# Supplementary Note: Sequence Variants of a Nanobody against the Flagellar Export Chaperone FliS

The target is the flagellar export chaperone FliS from Gammaproteobacteria.

Target sequence: MLIAGAQDRIAEARGAMERQQVARQGELVGKAISIVDNLRVSLDHSKGGELAGNLGDLYDYMQRRLVEANATSDPAILAEVHGLLGTVREGWEAIPAEFRHSAT

Starting nanobody, numbered sequentially along the chain: QVQLVESGGGSVQAGGSLRLSCAASGNTSSLRIMGWFRQGPGKEREGVASIMVVFGPAYYTDSVKGRFTISQDNAKNTIYLQMNSLKPEDTAMYFCAGARRFRYGAVDESDYDYWGRGTQVTVSS

Computed backbone of the complex, before any changes:
């Protein structure tokens, strides 16, 4: 649910950005950033090892990209982060479930 | 403290294919992006393709889109570059590179922390 929620906020932010609704864009990007941060802090590094570290760094990257997307009003960056969340959501079959507390 | 070793280079006729491999060893858990660069005769080294370790999304420079495919085998800490429809202008020394942080596009040499020695690819007309 959290991943889908972040994707939904990003899609809404893309729409606001295309309509030049800067205040609404910022609110929606901020919500997406908060959801991604919850995903990051929910990782169990004690069980997940190297893969939890890698996924945590990806969530951090997503947050940095979302900040840039809002600052530049660049919808391509929103599309990039939406796609990365989709990749994580669609099941990393090689990522053991034991280092994920609440992915979706 | 990561070592990168390329293999699979060689000579091929225009229109042919080659597959490069890059095996990583050492502290490979620190890698976030791996990629391929190339340096042709008299040219500066340029980014070719990059891939996010584990997660898979890849970036390609425009000159190779549709012809080259980067892939990874995480169990072997290895990436590959499948090069199809090769042209004489693809002739270059190909280098494997690795980075400790995720970066957008990852085609700038300054984004990478580790480098292989390179493998030569020669495409004859």

The structures and binding changes described here are what a computational model predicts, not what anyone has observed.

## R103->F with Y104->R

This variant carries two neighbouring CDR3 mutations, R103->F and Y104->R, and comes out ahead of the starting nanobody in the prediction. Both are carried forward. Binder residue 103 lies at the edge of the interface, touching target Y61 only lightly before and after. At 104, tyrosine contacts target R65 and E80, whereas arginine keeps only R65 and brings a like charge near it. That charge looks unhelpful, so an aromatic residue near Y61 may matter more, but the pair cannot be separated here.

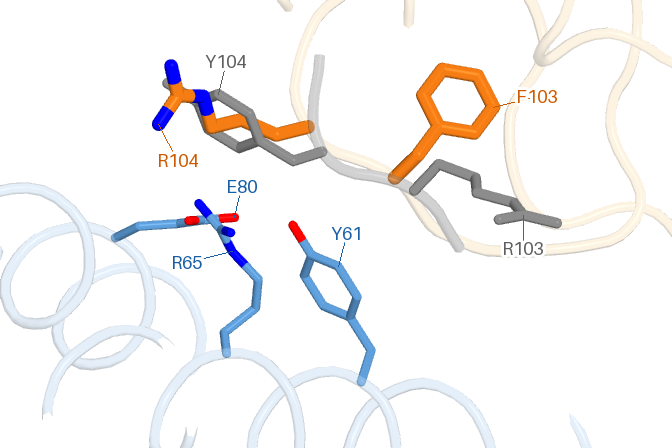
Close-up of R103->F and Y104->R beside target residues Y61, R65 and E80, with the old side chains gray, the new ones orange and the target blue. Each close-up shows one of several predicted models, with close polar atoms joined by dashes; the description keeps to bonds found in a majority of the models.

## F55->I with F103->L

Here F55->I in CDR2 joins F103->L in CDR3. Predicted binding is strongly reduced, and the running best stays as it was. In the running best, binder F55 lies against target N54, L55, L58 and V88, a largely greasy patch. The model finds no reliable placement for the variant, so its new contacts cannot be read. Isoleucine is also nonpolar, which suggests that the patch favours a broad aromatic ring over greasiness alone, though F103->L may share the blame.

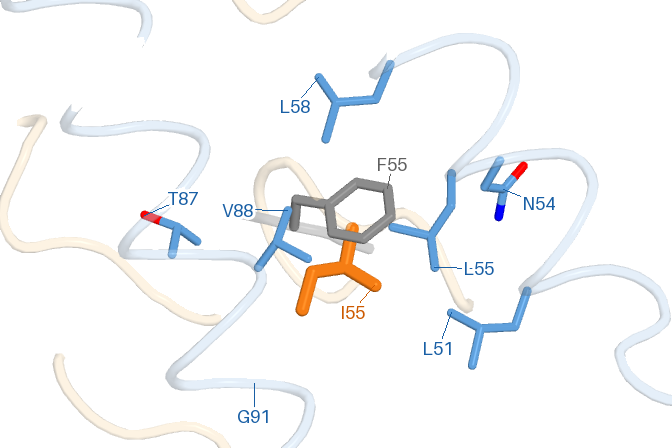
Close-up of F55->I near target residues L51, N54, L55, L58, T87, V88 and G91.

## F103->L

The single mutation F103->L scores below the running best, a plain loss but a smaller one than when F55->I accompanies it. It is not kept. Phenylalanine and leucine both make only slight contact with target Y61, so the contact list does not explain the drop. Leucine has no aromatic ring to set beside the tyrosine, which is a plausible reason. The comparison also implies that isoleucine at 55 does harm of its own.

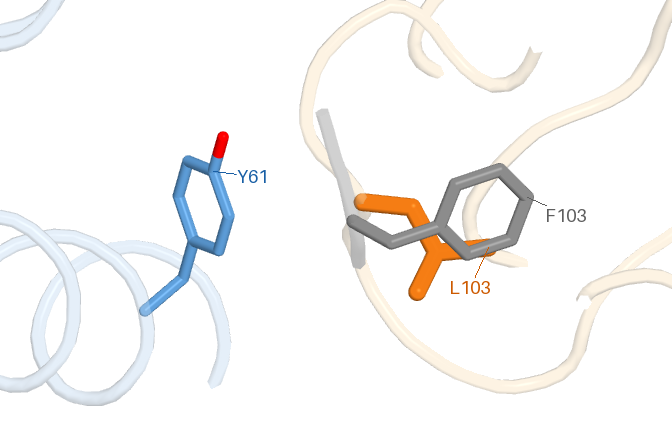
Close-up of F103->L beside target residue Y61.

## P57->A with F103->R

P57->A in CDR2 is combined with F103->R in CDR3. The variant ranks far worse in the prediction, and neither mutation is kept. Binder P57 rests on target L84 and T87; in the variant the nanobody adopts a different pose, where A57 only grazes L51 and P96 and R103 grazes A94. Alanine offers less nonpolar surface than proline, which may weaken the hold on L84. Because both mutations arrive together, the shift cannot be assigned to either.

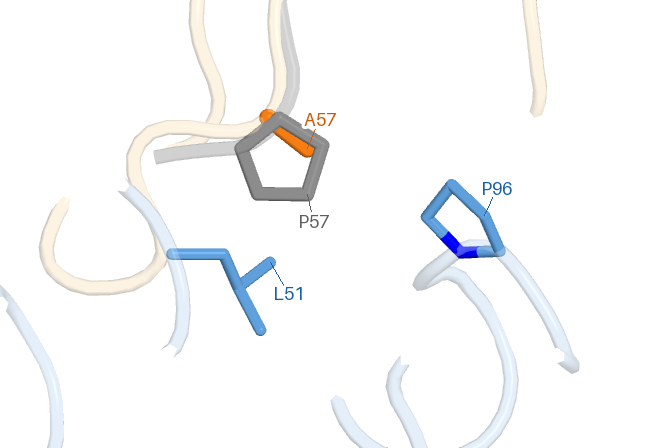
Close-up of P57->A near target residues L51 and P96, with the old binder laid onto the new pose.

## Y59->F

Y59->F, a single CDR2 mutation, is predicted to destabilize the complex by a large margin, so tyrosine stays. The change removes one hydroxyl group. Binder Y59 has only a light contact with target E80, and F59 has no lasting contact with the target. Losing a polar group near an acidic residue may contribute, but so slight a contact does not account for so large a drop.

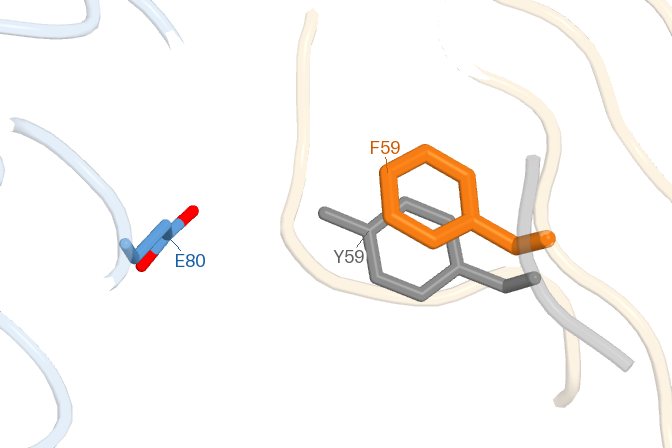
Close-up of Y59->F near target residue E80.

## F55->W

With F55->W in CDR2, predicted binding is improved, and tryptophan joins the running best. Binder F55 covers target N54, L55, L58 and V88. W55 holds L55, L58 and V88, adds T87, and forms a hydrogen bond to N54. Elsewhere, the backbone of binder F102 gains a hydrogen bond to target R64. Tryptophan probably suits this site because it joins a larger aromatic surface to a polar group that phenylalanine lacks.

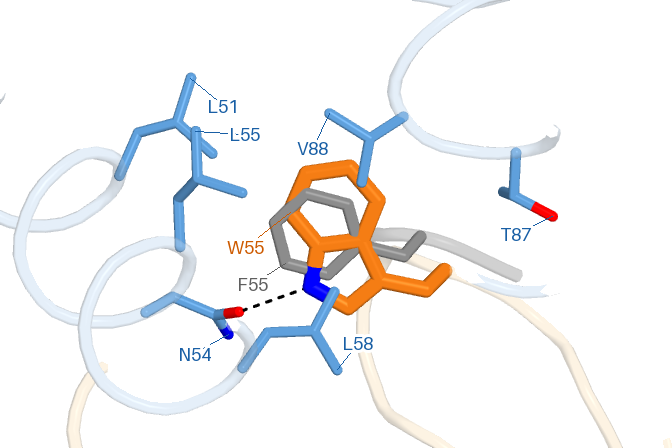
Close-up of F55->W among target residues L51, N54, L55, L58, T87 and V88.

## S29->E with R104->N

This variant pairs S29->E in CDR1 with R104->N in CDR3. Predicted binding is essentially unchanged, and the running best keeps S29 and R104. Binder S29 hydrogen-bonds to target E50; glutamate still touches E50 but sets a like charge beside it. At 104, asparagine removes the like charge near target R65 and forms a hydrogen bond there instead. A loss at one site and a gain at the other could cancel, although only the sum is known.

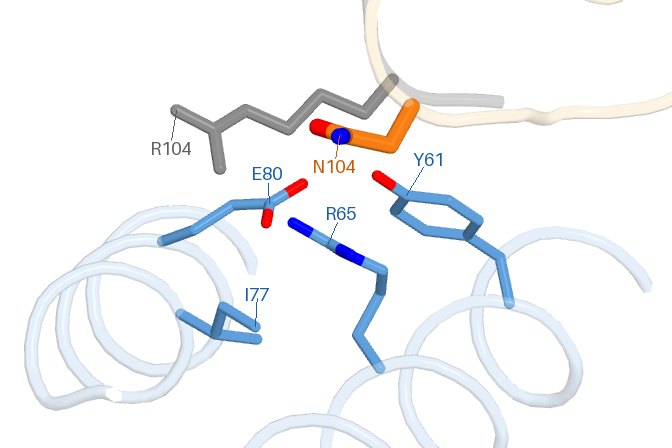
Close-up of R104->N near target residues Y61, R65, I77 and E80.

## W55->F with F103->R

W55->F returns the starting residue at 55, while F103->R does the same at 103. Together they score far below the running best, which is retained. Binder W55 loses its hydrogen bond to target N54 and its coverage of L55, L58 and V88, leaving F55 in light contact with L51 and T87. R103 touches Y61 as lightly as F103 does. The thinner nonpolar contact at 55 is a likely factor, but the share owed to 103 remains open.

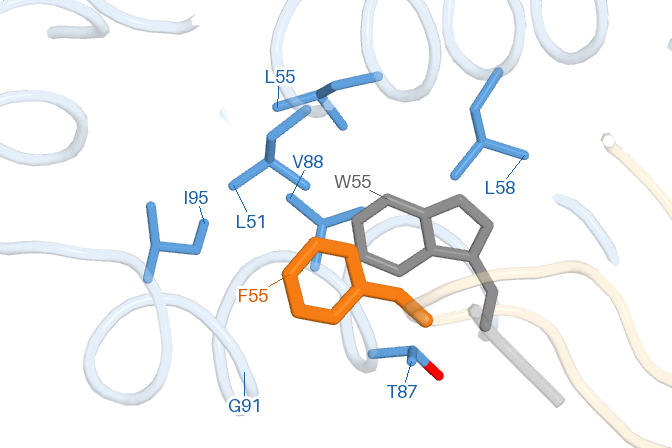
Close-up of W55->F near target residues L51, L55, L58, T87, V88, G91 and I95.

## R32->K

R32->K is a charge-preserving mutation in CDR1, yet the variant ranks far worse in the prediction and arginine is kept. Binder R32 contacts target N54 and D57 and forms a salt bridge with D57. K32 shows the very same contacts, so they do not explain the result. One possibility is that arginine's larger, flatter charged group suits this spot better than lysine's compact one.

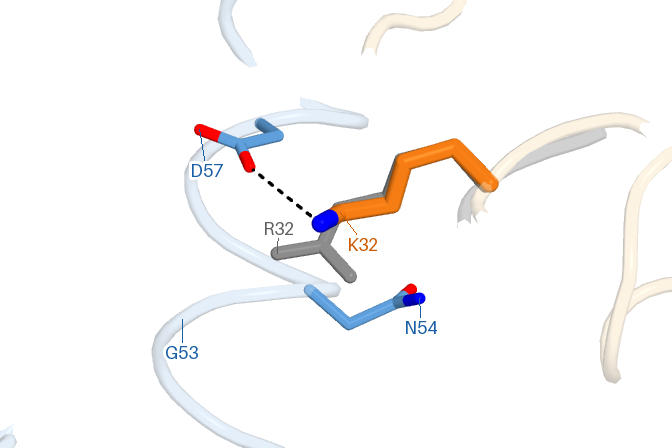
Close-up of R32->K near target residues G53, N54 and D57.

## R32->K with R104->E

R32->K now appears alongside R104->E in CDR3. Predicted binding again falls sharply, and the running best does not change. K32 keeps the contacts with target N54 and D57, including the salt bridge. E104 still lies against target R65, and its backbone hydrogen-bonds to target Y61. An acidic residue beside R65 is reasonable on charge grounds, but it does not rescue the variant. Since R32->K is just as poorly ranked alone, the effect of E104 stays hidden.

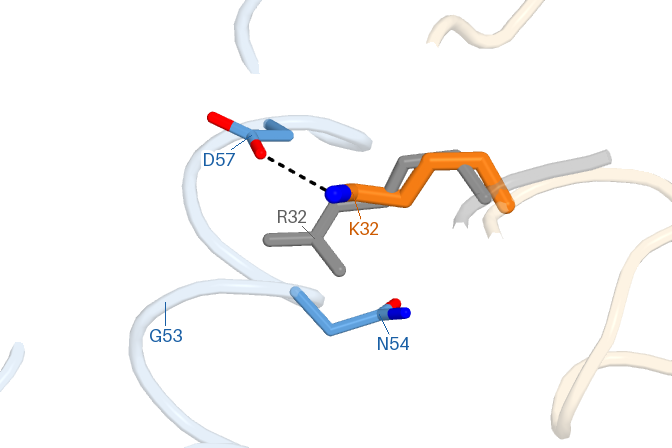
Close-up of R32->K, in the variant that also carries R104->E, near target residues G53, N54 and D57.

## V54->T with F102->Q

V54->T in CDR2 and F102->Q in CDR3 make a variant that falls far behind in the prediction; neither is kept. Binder V54 only brushes target N54. F102 is much more involved, covering N54, D57, L58 and Y61 while its backbone hydrogen-bonds to R64. The model gives no dependable pose for the variant. Swapping an aromatic ring for a polar side chain against L58 and Y61 is the more probable cause, though the pair is not separated.

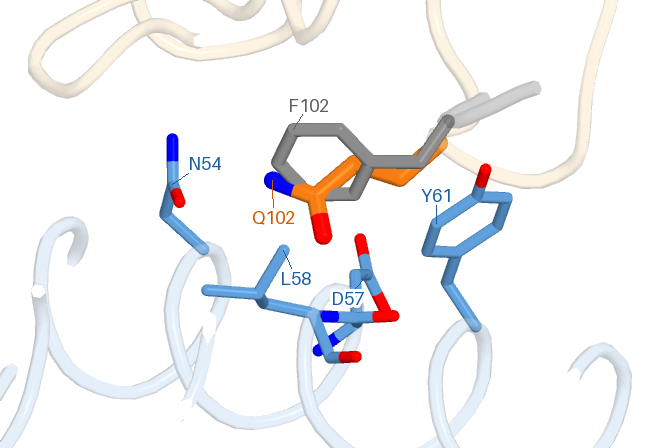
Close-up of F102->Q near target residues N54, D57, L58 and Y61, with the variant laid onto the earlier design's pose.

## M52->K with F102->K

Two lysines enter in this variant, M52->K in CDR2 and F102->K in CDR3. It is predicted to destabilize the complex severely, and the running best stands. Binder M52 rests on target Y61 and L84, next to the area F102 covers. With both replaced, the model no longer settles on a trustworthy pose. Charged side chains are poor substitutes for nonpolar ones against leucine and tyrosine, which may explain the loss without showing which lysine costs more.

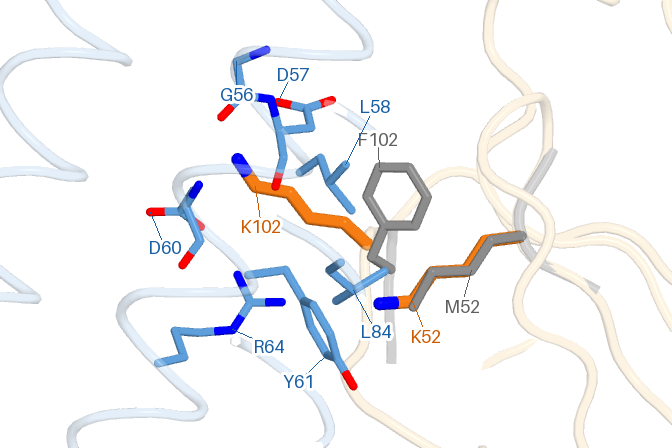
Close-up of M52->K and F102->K near target residues G56, D57, L58, D60, Y61, R64 and L84, with the variant laid onto the earlier design's pose.

## M52->F with F102->L

M52->F and F102->L keep both positions nonpolar. Even so, predicted binding is greatly reduced, and M52 and F102 remain. No clear pose emerges for the variant, so its contacts with target Y61, L84 and L58 cannot be compared. Greasy character alone evidently does not satisfy this pair of positions; side-chain size and shape probably count too.

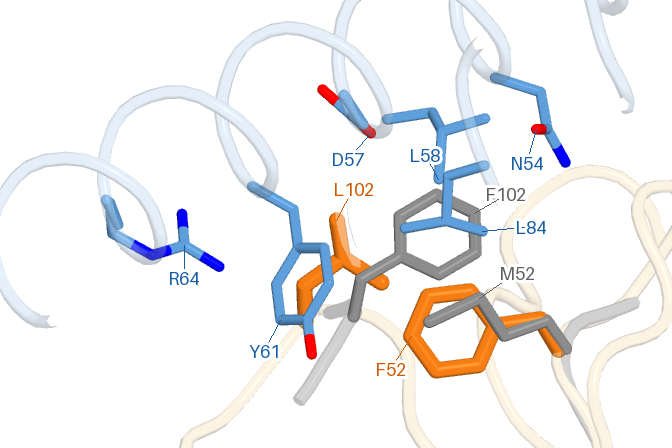
Close-up of M52->F and F102->L near target residues N54, D57, L58, Y61, R64 and L84, with the variant laid onto the earlier design's pose.

## R32->W with F103->M

R32->W in CDR1 is joined by F103->M in CDR3, and the variant scores far below the running best, which is unchanged. Tryptophan cannot form the salt bridge that binder R32 makes with target D57, and methionine removes the aromatic ring near Y61. The model is unsure how this variant would sit. Loss of the positive charge is a reasonable suspect, but F103->M may also contribute.

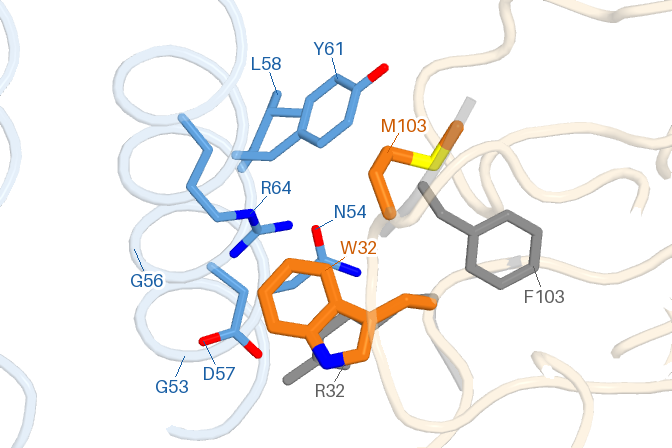
Close-up of R32->W and F103->M near target residues G53, N54, G56, D57, L58, Y61 and R64, with the variant laid onto the earlier design's pose.

## V53->Q with R101->Q

V53->Q in CDR2 and R101->Q in CDR3 leave predicted binding about level, and neither is carried forward. Residue 53 brushes target N54 with either side chain. Binder R101 sits near target R64, a like charge, while Q101 has no lasting contact. Relieving that repulsion might be expected to help, yet no net gain appears; both positions may simply lie too far out to matter much.

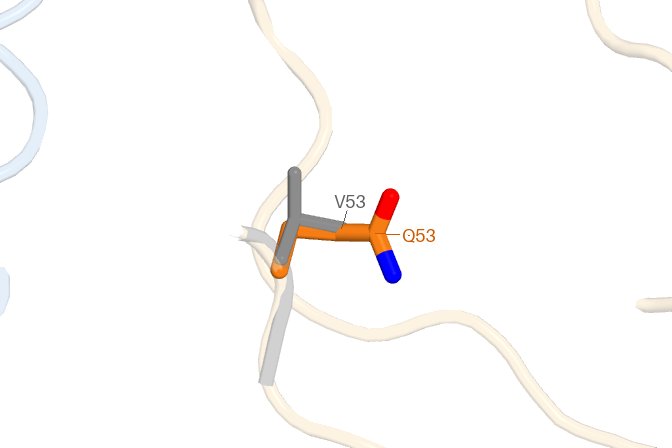
Close-up of V53->Q, where no target residue is near enough to be drawn.

## R104->Y with D111->E

This variant combines R104->Y and D111->E, both in CDR3. It ranks better than the running best in the prediction, and both mutations are adopted. Y104 contacts target R65 and E80, where R104 reached only R65 and placed a like charge beside it. Residue 111 has no lasting target contact as aspartate or glutamate. The contacts therefore point towards tyrosine, but no variant tests it apart from D111->E.

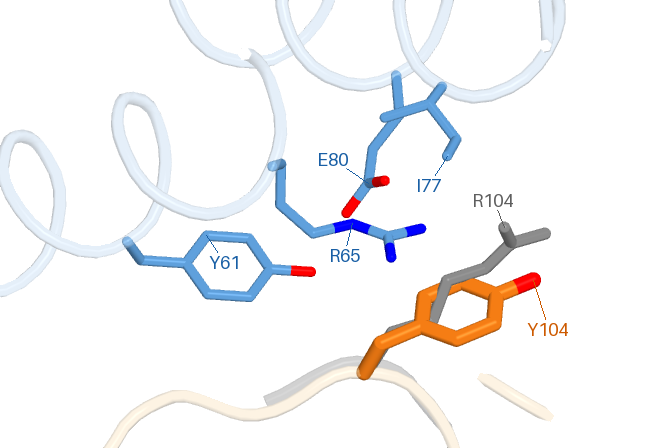
Close-up of R104->Y near target residues Y61, R65, I77 and E80.

## Final design

The overall best design is this variant. It differs from the starting nanobody by F55->W, R103->F and D111->E, with position 104 back to its original tyrosine, and its predicted binding is far better.

Final nanobody sequence: QVQLVESGGGSVQAGGSLRLSCAASGNTSSLRIMGWFRQGPGKEREGVASIMVVWGPAYYTDSVKGRFTISQDNAKNTIYLQMNSLKPEDTAMYFCAGARRFFYGAVDESEYDYWGRGTQVTVSS

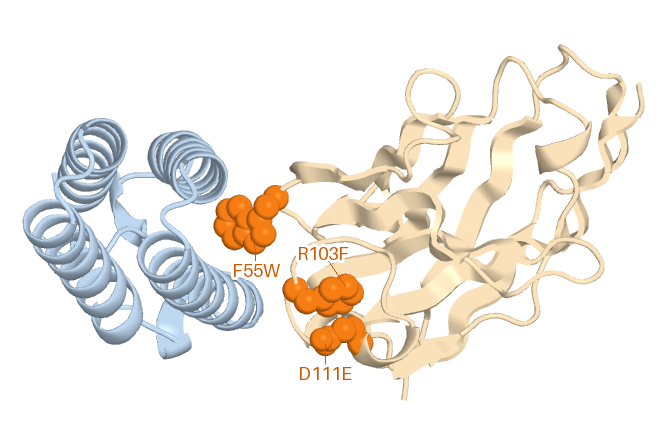
The whole final complex, with the target pale blue, the binder pale orange and the side chains that differ from the start shown as orange spheres.

## What this target wants from a binder

The predictions favour a broad aromatic side chain at binder position 55, over target L55, L58 and V88. Tryptophan, which also hydrogen-bonds to N54, outranks phenylalanine, and isoleucine fares poorly. Position 32 calls for arginine facing D57; lysine fails even with its charge intact.

Binder F102 and M52 cover the neighbouring surface around L58, Y61 and L84. Every replacement tried there ranks far worse, but always in company, so keeping both is prudent rather than proven. At 103, phenylalanine is favoured over leucine, and the hydroxyl of Y59 appears worth preserving. P57 is best left alone, with the caveat that alanine was tried only beside another mutation.

Position 104 is more forgiving: tyrosine, arginine and asparagine all appear in well-ranked designs, with tyrosine in the best. Positions 29, 53 and 101 also seem tolerant, though they were tested only in pairs. Above all, the predictions advise against placing polar or charged side chains over the leucine and tyrosine patch, and against giving up the arginine that faces D57.